# Fitting a two-helix minibinder to a helix-turn-helix regulator

A site that mixes greasy side chains with charged ones poses a chemical problem. Covering leucines and aromatic rings releases ordered water, but covering a nearby arginine or lysine can strip away water that it needs. The site considered here, on a helix-turn-helix transcriptional regulator from Actinomycetes, presented such a mixture to a 63-residue minibinder. None of these binders was made or assayed, and all structures and binding effects are predictions.

Target sequence, possibly one domain of the protein: MVDVNDLSWPRHLLDQLRQSTWPRRFHLLAAFLTKRLEQHPHAPRADLVEALARIHRTRGTIPISGLAQDVGLSRRRLSSLFDLETGLSPKQVARIARFTHAKYLVQRGAQPSDVAAMAGYSDQPHLSREWKSMTGWTLRQSKDDFPLLQDTDMLPA

Starting binder: MTREERREDLEFIREVVQNLMPVLTEKSGDYSFKLWRAAFAAYVLLDRSLRRLDEEEEEEEEE

Backbone model:
Amino acid sequence: MVDVNDLSWPRHLLDQLRQSTWPRRFHLLAAFLTKRLEQHPHAPRADLVEALARIHRTRGTIPISGLAQDVGLSRRRLSSLFDLETGLSPKQVARIARFTHAKYLVQRGAQPSDVAAMAGYSDQPHLSREWKSMTGWTLRQSKDDFPLLQDTDMLPA
Amino acid sequence: MTREERREDLEFIREVVQNLMPVLTEKSGDYSFKLWRAAFAAYVLLDRSLRRLDEEEEEEEEE
Repeated sequence: MVDVNDLSWPRHLLDQLRQSTWPRRFHLLAAFLTKRLEQHPHAPRADLVEALARIHRTRGTIPISGLAQDVGLSRRRLSSLFDLETGLSPKQVARIARFTHAKYLVQRGAQPSDVAAMAGYSDQPHLSREWKSMTGWTLRQSKDDFPLLQDTDMLPA
Repeated sequence: MTREERREDLEFIREVVQNLMPVLTEKSGDYSFKLWRAAFAAYVLLDRSLRRLDEEEEEEEEE
């Protein structure tokens, strides 16, 4: 993972993103990130990659104790690995992944009560607090300003 | 560039990353996962940069 001050956003990229539709923004950003991966060949540790894969596949719902066991680490070592490589705890990473799935469901038109259940929140108030924490907006406000992602899949399968 | 202009740039990029990540989560395959990891790393760094700008504003308000 990159250090706090390593990330640089070229002005030209920012200008292009501001001037573009959402499908083009996704294409430009994906291309930029792909190029950054190619230019920074430091591979993260295999156990970190496996842990991230499990968080990703479960959309952030995997219990952290089970995650540690799955990758052959103690919970303490897992937390140290995540802190070193990402600056976040495994629970915080899972929290972001869970919110990402919730955002996908909302963008596809799911009702907030259904989203909470589908994305693994305890209830709708829990989802609502997390949504405001992650975006700075209420869920209602966000639905009014969402990009249209239904038919704009710019990435190959 | 001013701190507010920098904040606006970082908030905009974070919004684009946040909207890309759901698309990457719902696709399968090694490429999509690799790109998800890169987008995730970018999100973390953007979020930290924005928090630092908030801290700088708080320090200035305290004088």

The binder's first helix ran along target L14, L17, W22, F26 and L29, while its second met target L33, L37, L52, H56 and I96. Each variant was built from the incumbent, the best design so far, and compared with it. Residues below belong to the binder unless marked as the target's.

## The contact faces of the two helices

The first variant, L35→R + Y43→M + L45→V, reduced predicted binding. L35 had rested against target A30 and L33, whereas arginine only grazed that area. M43 still met target I96, but the shorter V45 kept target V4 and lost target L7. Thinner hydrophobic coverage by the second helix was a plausible cause.

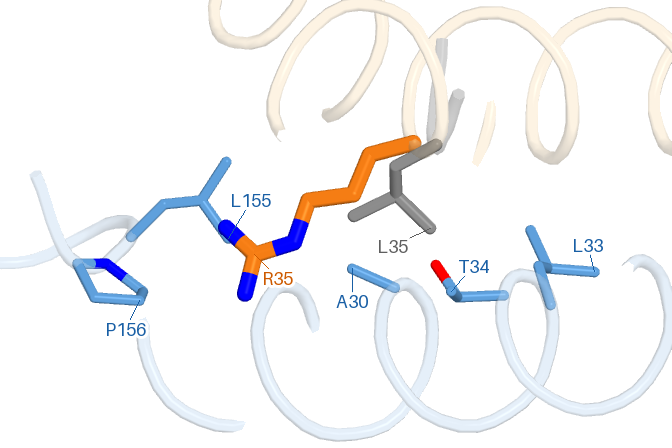
L35→R near target A30, L33 and T34, with the old side chain gray, the new one orange and target residues blue. The close-ups each come from a single predicted structure, whose polar contacts are dashed; the text counts only contacts that most of the models share.

With L20→G + A39→D, the modelled interaction became much weaker, and the binder could not be placed reliably. L20 had covered target F26 and L29, and A39 had lain at the edge of target L33. Glycine removes the side chain and loosens a helix, while aspartate puts charge beside a leucine, so either could have been responsible.

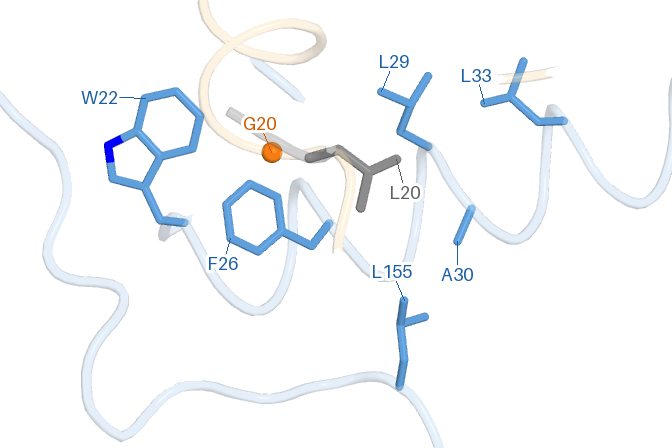
L20→G laid onto the incumbent's pose, near target F26, L29 and A30.

E26→F + Y31→F + L46→K sharply reduced predicted binding and left the complex uncertain. E26 had formed a salt bridge with target R59 and a hydrogen bond with target H101, and Y31 had hydrogen-bonded to target T34. A phenylalanine side chain can make none of these bonds. Lysine also introduced charge where L46 had leaned on target W9.

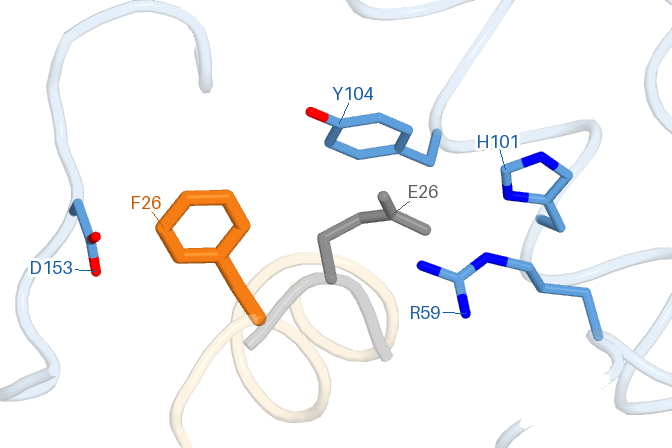
E26→F overlaid on the incumbent's pose, with target R59, H101 and Y104.

Predicted binding also fell steeply for F12→H + L24→F + F33→I, which had no dependable docking position. F12 had lain against target L17, R18 and R25, L24 against target L155, and F33 among target V49, L52, A53 and H56. Replacing a well-surrounded phenyl ring on each helix may have loosened both at once.

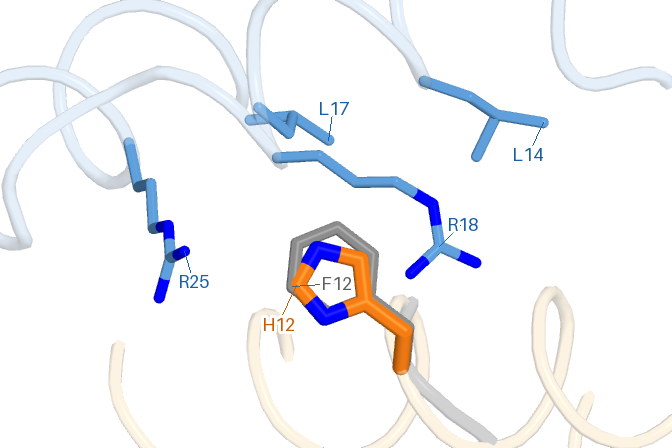
F12→H superimposed on the incumbent's pose, beside target L14, L17, R18 and R25.

## The first helix and the connecting loop

V16→Y + V23→Y made the modelled interaction far weaker. Y16 kept valine's partners, target W22 and L29, and added target L17 and R25. Y23 left target F26 and L149 for target M154. Meanwhile V17 and L20 both lost target L29, suggesting that the larger rings made their contacts at their neighbours' expense.

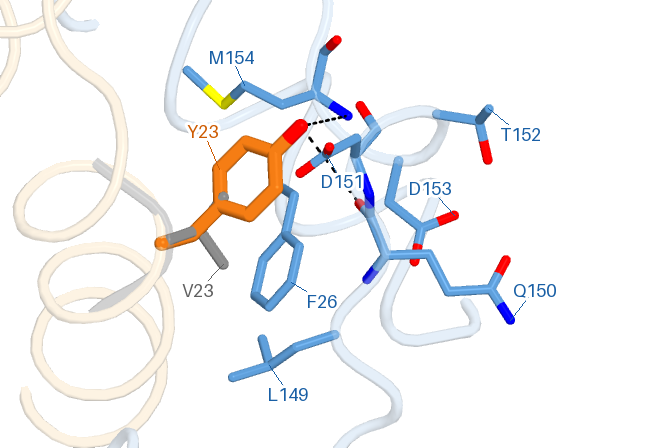
V23→Y with target F26, L149 and M154.

I13→L + K27→S left predicted binding essentially unchanged, and the edits were not kept. L13 covered target W9 and L14 just as isoleucine had. In the loop, S27 preserved both the contact with target L155 and the hydrogen bond to its backbone, so lysine's length and charge appeared dispensable.

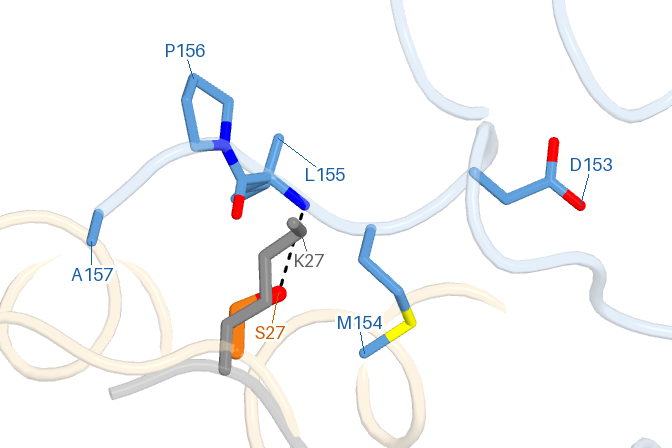
K27→S beside target M154, L155 and P156.

The modelled interaction got weaker with V16→E + E26→L + K27→Y. E16 gained a salt bridge to target R25 but gave up target W22 and L29. L26 stayed against target Y104 without the polar links to target R59 and H101, and Y27 moved the backbone hydrogen bond from target L155 to target M154. The new pairings apparently did not repay what was lost.

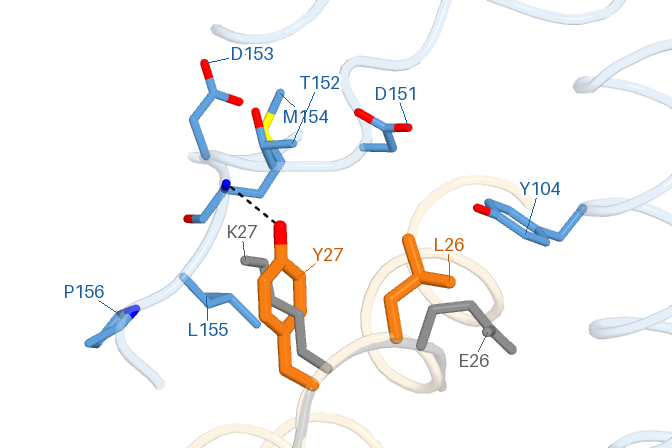
K27→Y and E26→L near target Y104, M154 and L155.

## Around the target's L17, R18 and R25

M1→E + F12→D + L35→S greatly reduced predicted binding, and no trustworthy arrangement emerged. M1 had only skimmed target R11, so the loss of hydrophobic side chains at positions 12 and 35 seemed the likelier cause. Aspartate might look suited to target R18 and R25, but arginine also offers a carbon chain and a flat face for a ring to lie on.

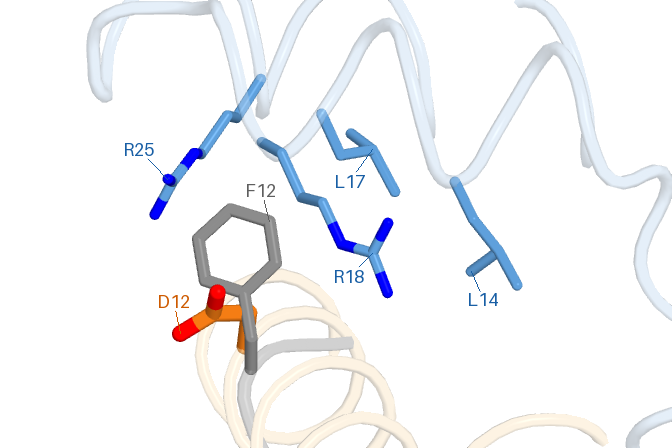
F12→D among target L14, L17, R18 and R25.

For F12→Y + Y43→K, the modelled interaction was much weaker, again without a reliable structure. Tyrosine added only a hydroxyl to the ring beside target L17, while lysine replaced the ring that had covered target I96. Burying either polar group could be costly, and this variant could not separate the two.

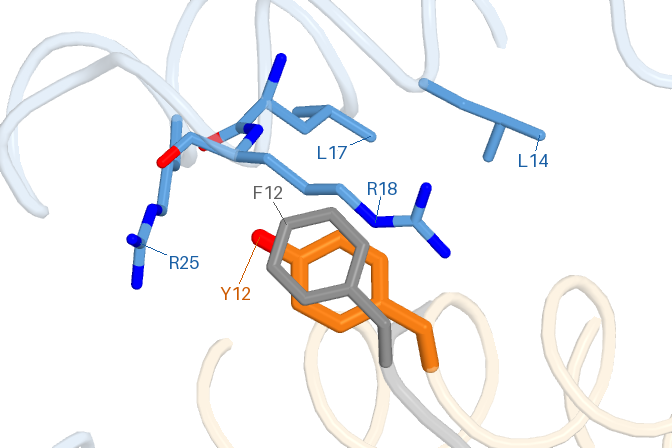
F12→Y with target L14, L17, R18 and R25.

## The target's aromatic residues W9, W22 and F26

N19→L + L46→I improved predicted binding. N19, on the first helix, had sat against target W22 and F26 while hydrogen-bonding to target K103 and Q107. Leucine gave up those bonds yet touched all four residues, and E15 gained a salt bridge to target K103. I46 retained leucine's contact with target W9.

A nonpolar side chain probably suited the aromatic surroundings of position 19, since an amide must shed water to enter them and its hydrogen bonds may only repay that cost. Neither edit was tested alone, and both passed into the new incumbent.

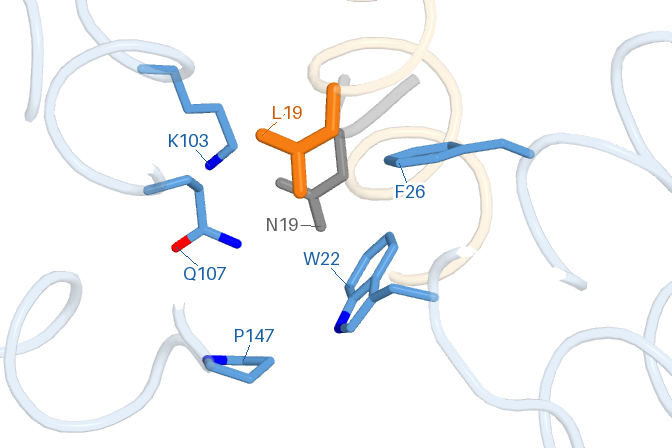
N19→L amid target W22, F26, K103 and Q107.

Against that incumbent, L24→T + I46→T + R52→Y reduced predicted binding. T24 lost leucine's contact with target L155, T46 hardly reached target W9, and Y52 dropped a salt bridge to target D6. Each edit gave something up, so the cost may have been shared.

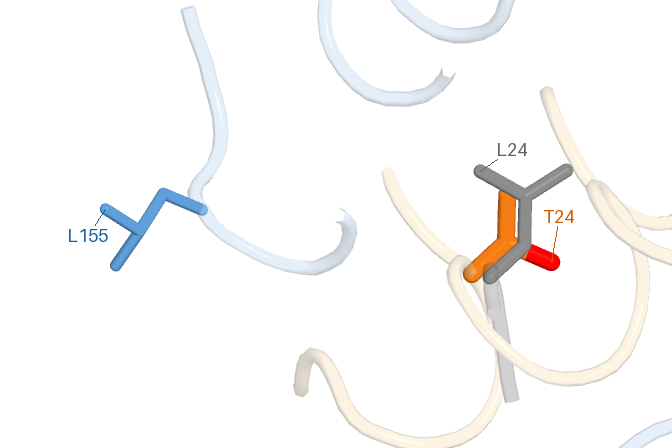
L24→T next to target L155.

L20→Y + D47→N + S49→D made the modelled interaction stronger. Y20 kept target F26 and L29 and extended to target A30. On the second helix, position 47 had no lasting target contact before or after, and D49 lost serine's faint touch on target D6 and L7.

Broader coverage by the ring was the most visible explanation, although the other two edits could have acted indirectly by shifting charge along the helix. All three were carried forward, joining L19 and I46 in the incumbent.

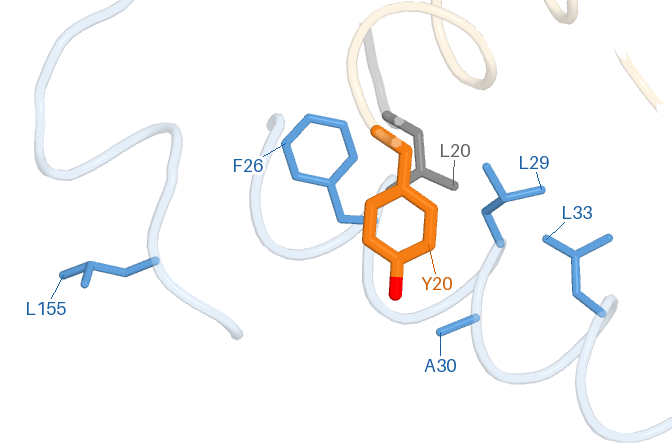
L20→Y against target F26, L29, A30 and L33.

## Toward the target's L37, H56 and I96

Predicted binding dropped heavily with M21→H + L24→N + L35→E, and the binder's placement became uncertain. M21 had rested on target T100, while L24 lightly touched target H56 and L35 skirted target A30, L33, T34 and L37. All three replacements were more polar, suggesting that even loosely contacting hydrophobic residues can support the interface or the binder's fold.

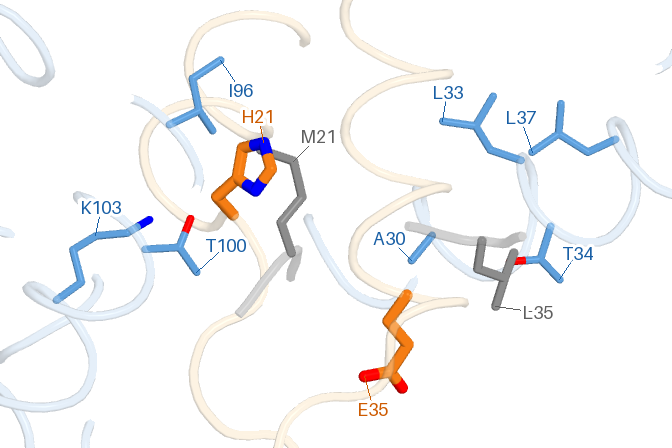
M21→H and L35→E with target A30, L33, L37 and T100.

Q18→S + L24→Y + A41→P gave a far weaker modelled interaction and shifted the binder. S18 replaced glutamine's packing against target K103 with a backbone hydrogen bond. Y24 reached target H56, R57 and R59, and P41 met target V4 more fully than alanine had. However, E15 lost its salt bridge and L19 lost target Q107. Proline, which lacks the backbone NH that a helix relies on, may have distorted the second helix.

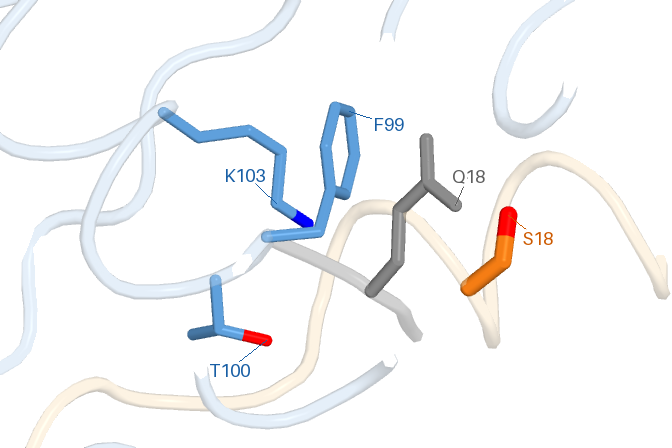
Q18→S near target F99, T100 and K103.

I13→V + K34→I + Y43→R reduced predicted binding by a wide margin. V13 still met target W9, but I34 and R43 only brushed target L37 and I96, which their predecessors had covered. The E15 salt bridge also disappeared. Lysine's long carbon chain may have reached target L37 better than the shorter, branched isoleucine could.

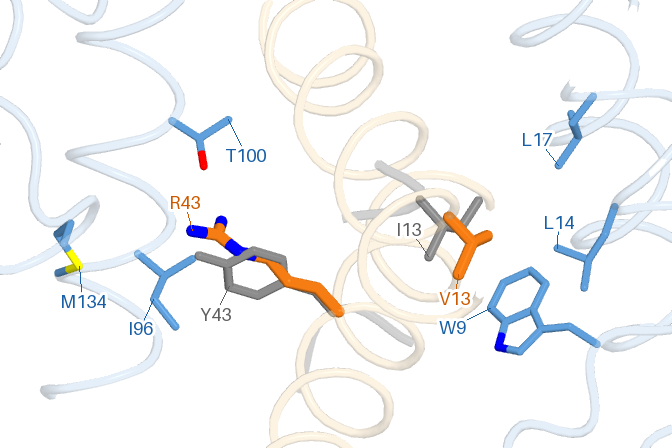
I13→V and Y43→R with target W9, L14 and I96.

With E15→G + K34→F + F40→V, the modelled interaction weakened greatly. G15 lost the salt bridge to target K103 and most of the contact with target W22, while F34 kept target L37. F40 had spanned target L88, V93 and I96, of which valine reached only the last. Lost coverage and a more flexible first helix were both plausible costs.

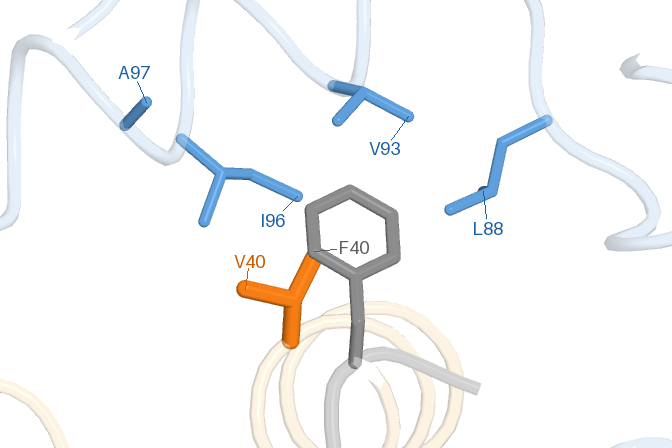
F40→V facing target L88, V93 and I96.

F33→A + R37→T left predicted binding much reduced. Where the phenyl ring had fitted among target V49, L52, A53 and H56, alanine retained only a trace of contact with the histidine. T37 met target L52 more closely than arginine had, but this apparently could not make up for the vacated space.

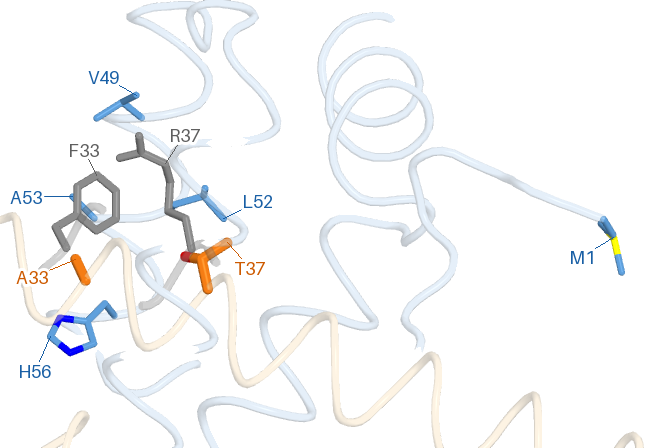
F33→A and R37→T beside target V49, L52, A53 and H56.

## The charged edges and their hydrophobic neighbours

A much weaker modelled interaction followed from I13→A + E15→R + Q18→M. A13 stayed on target W9. R15 abandoned target W22 and K103 for target W137 and a salt bridge with target D145, and M18 moved from target K103 to target I96 and F99. Elsewhere, D9 lost its salt bridge to target R11 and V23 lost target F26. The new partners may have drawn the first helix away from a better fit.

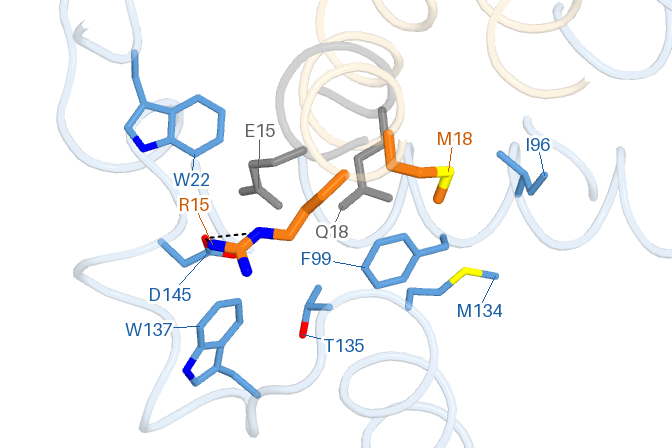
E15→R and Q18→M with target W22, I96, F99, W137 and D145.

D9→N + F33→M + L35→P severely reduced predicted binding, leaving no credible model of the complex. Asparagine removed the charge that had paired D9 with target R11 and R18. Methionine put a flexible chain in place of the ring near target L52, and proline threatened the second helix. Any of these could have contributed.

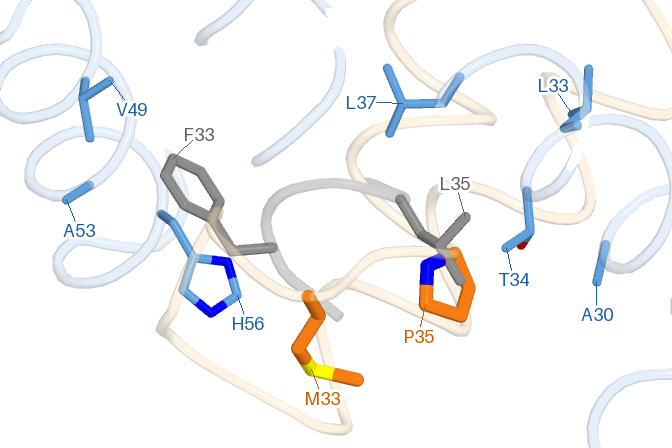
F33→M and L35→P near target L33, L37, V49 and H56.

## What this target wants from a binder

The best design overall carried N19→L + L20→Y + L46→I + D47→N + S49→D. Its predicted binding was improved over the start, and its interface was modelled with confidence.

Final binder: MTREERREDLEFIREVVQLYMPVLTEKSGDYSFKLWRAAFAAYVLINRDLRRLDEEEEEEEEE

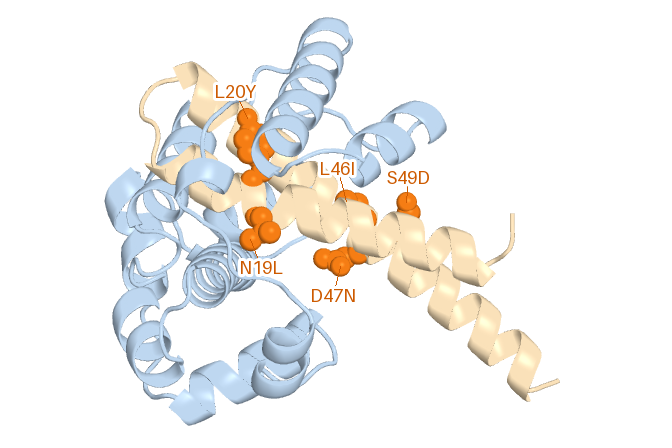
The whole final complex, with the target pale blue, the binder pale orange and side chains that differ from the start as orange spheres.

The predictions favored hydrophobic coverage of target W22, F26, L29 and A30, supplied by leucine at position 19 and tyrosine at 20, with compact valines at 16 and 23. They also favored keeping three phenylalanines: F12 against target L17, R18 and R25, F33 among target V49, L52, A53 and H56, and F40 across target L88, V93 and I96, with Y43 alongside. Leucine or isoleucine at positions 13 and 46 suited target W9.

Around these patches, the preferred design paired D9 with target R11 and R18 and E15 with target K103, and kept hydrogen-bonding side chains at 26 and 31. Because every variant combined edits, these preferences remain inferences. The predictions argued against shrinking the phenylalanines or making them polar, enlarging both valines, putting polar residues at 35 or 46, and placing glycine or proline within the helices.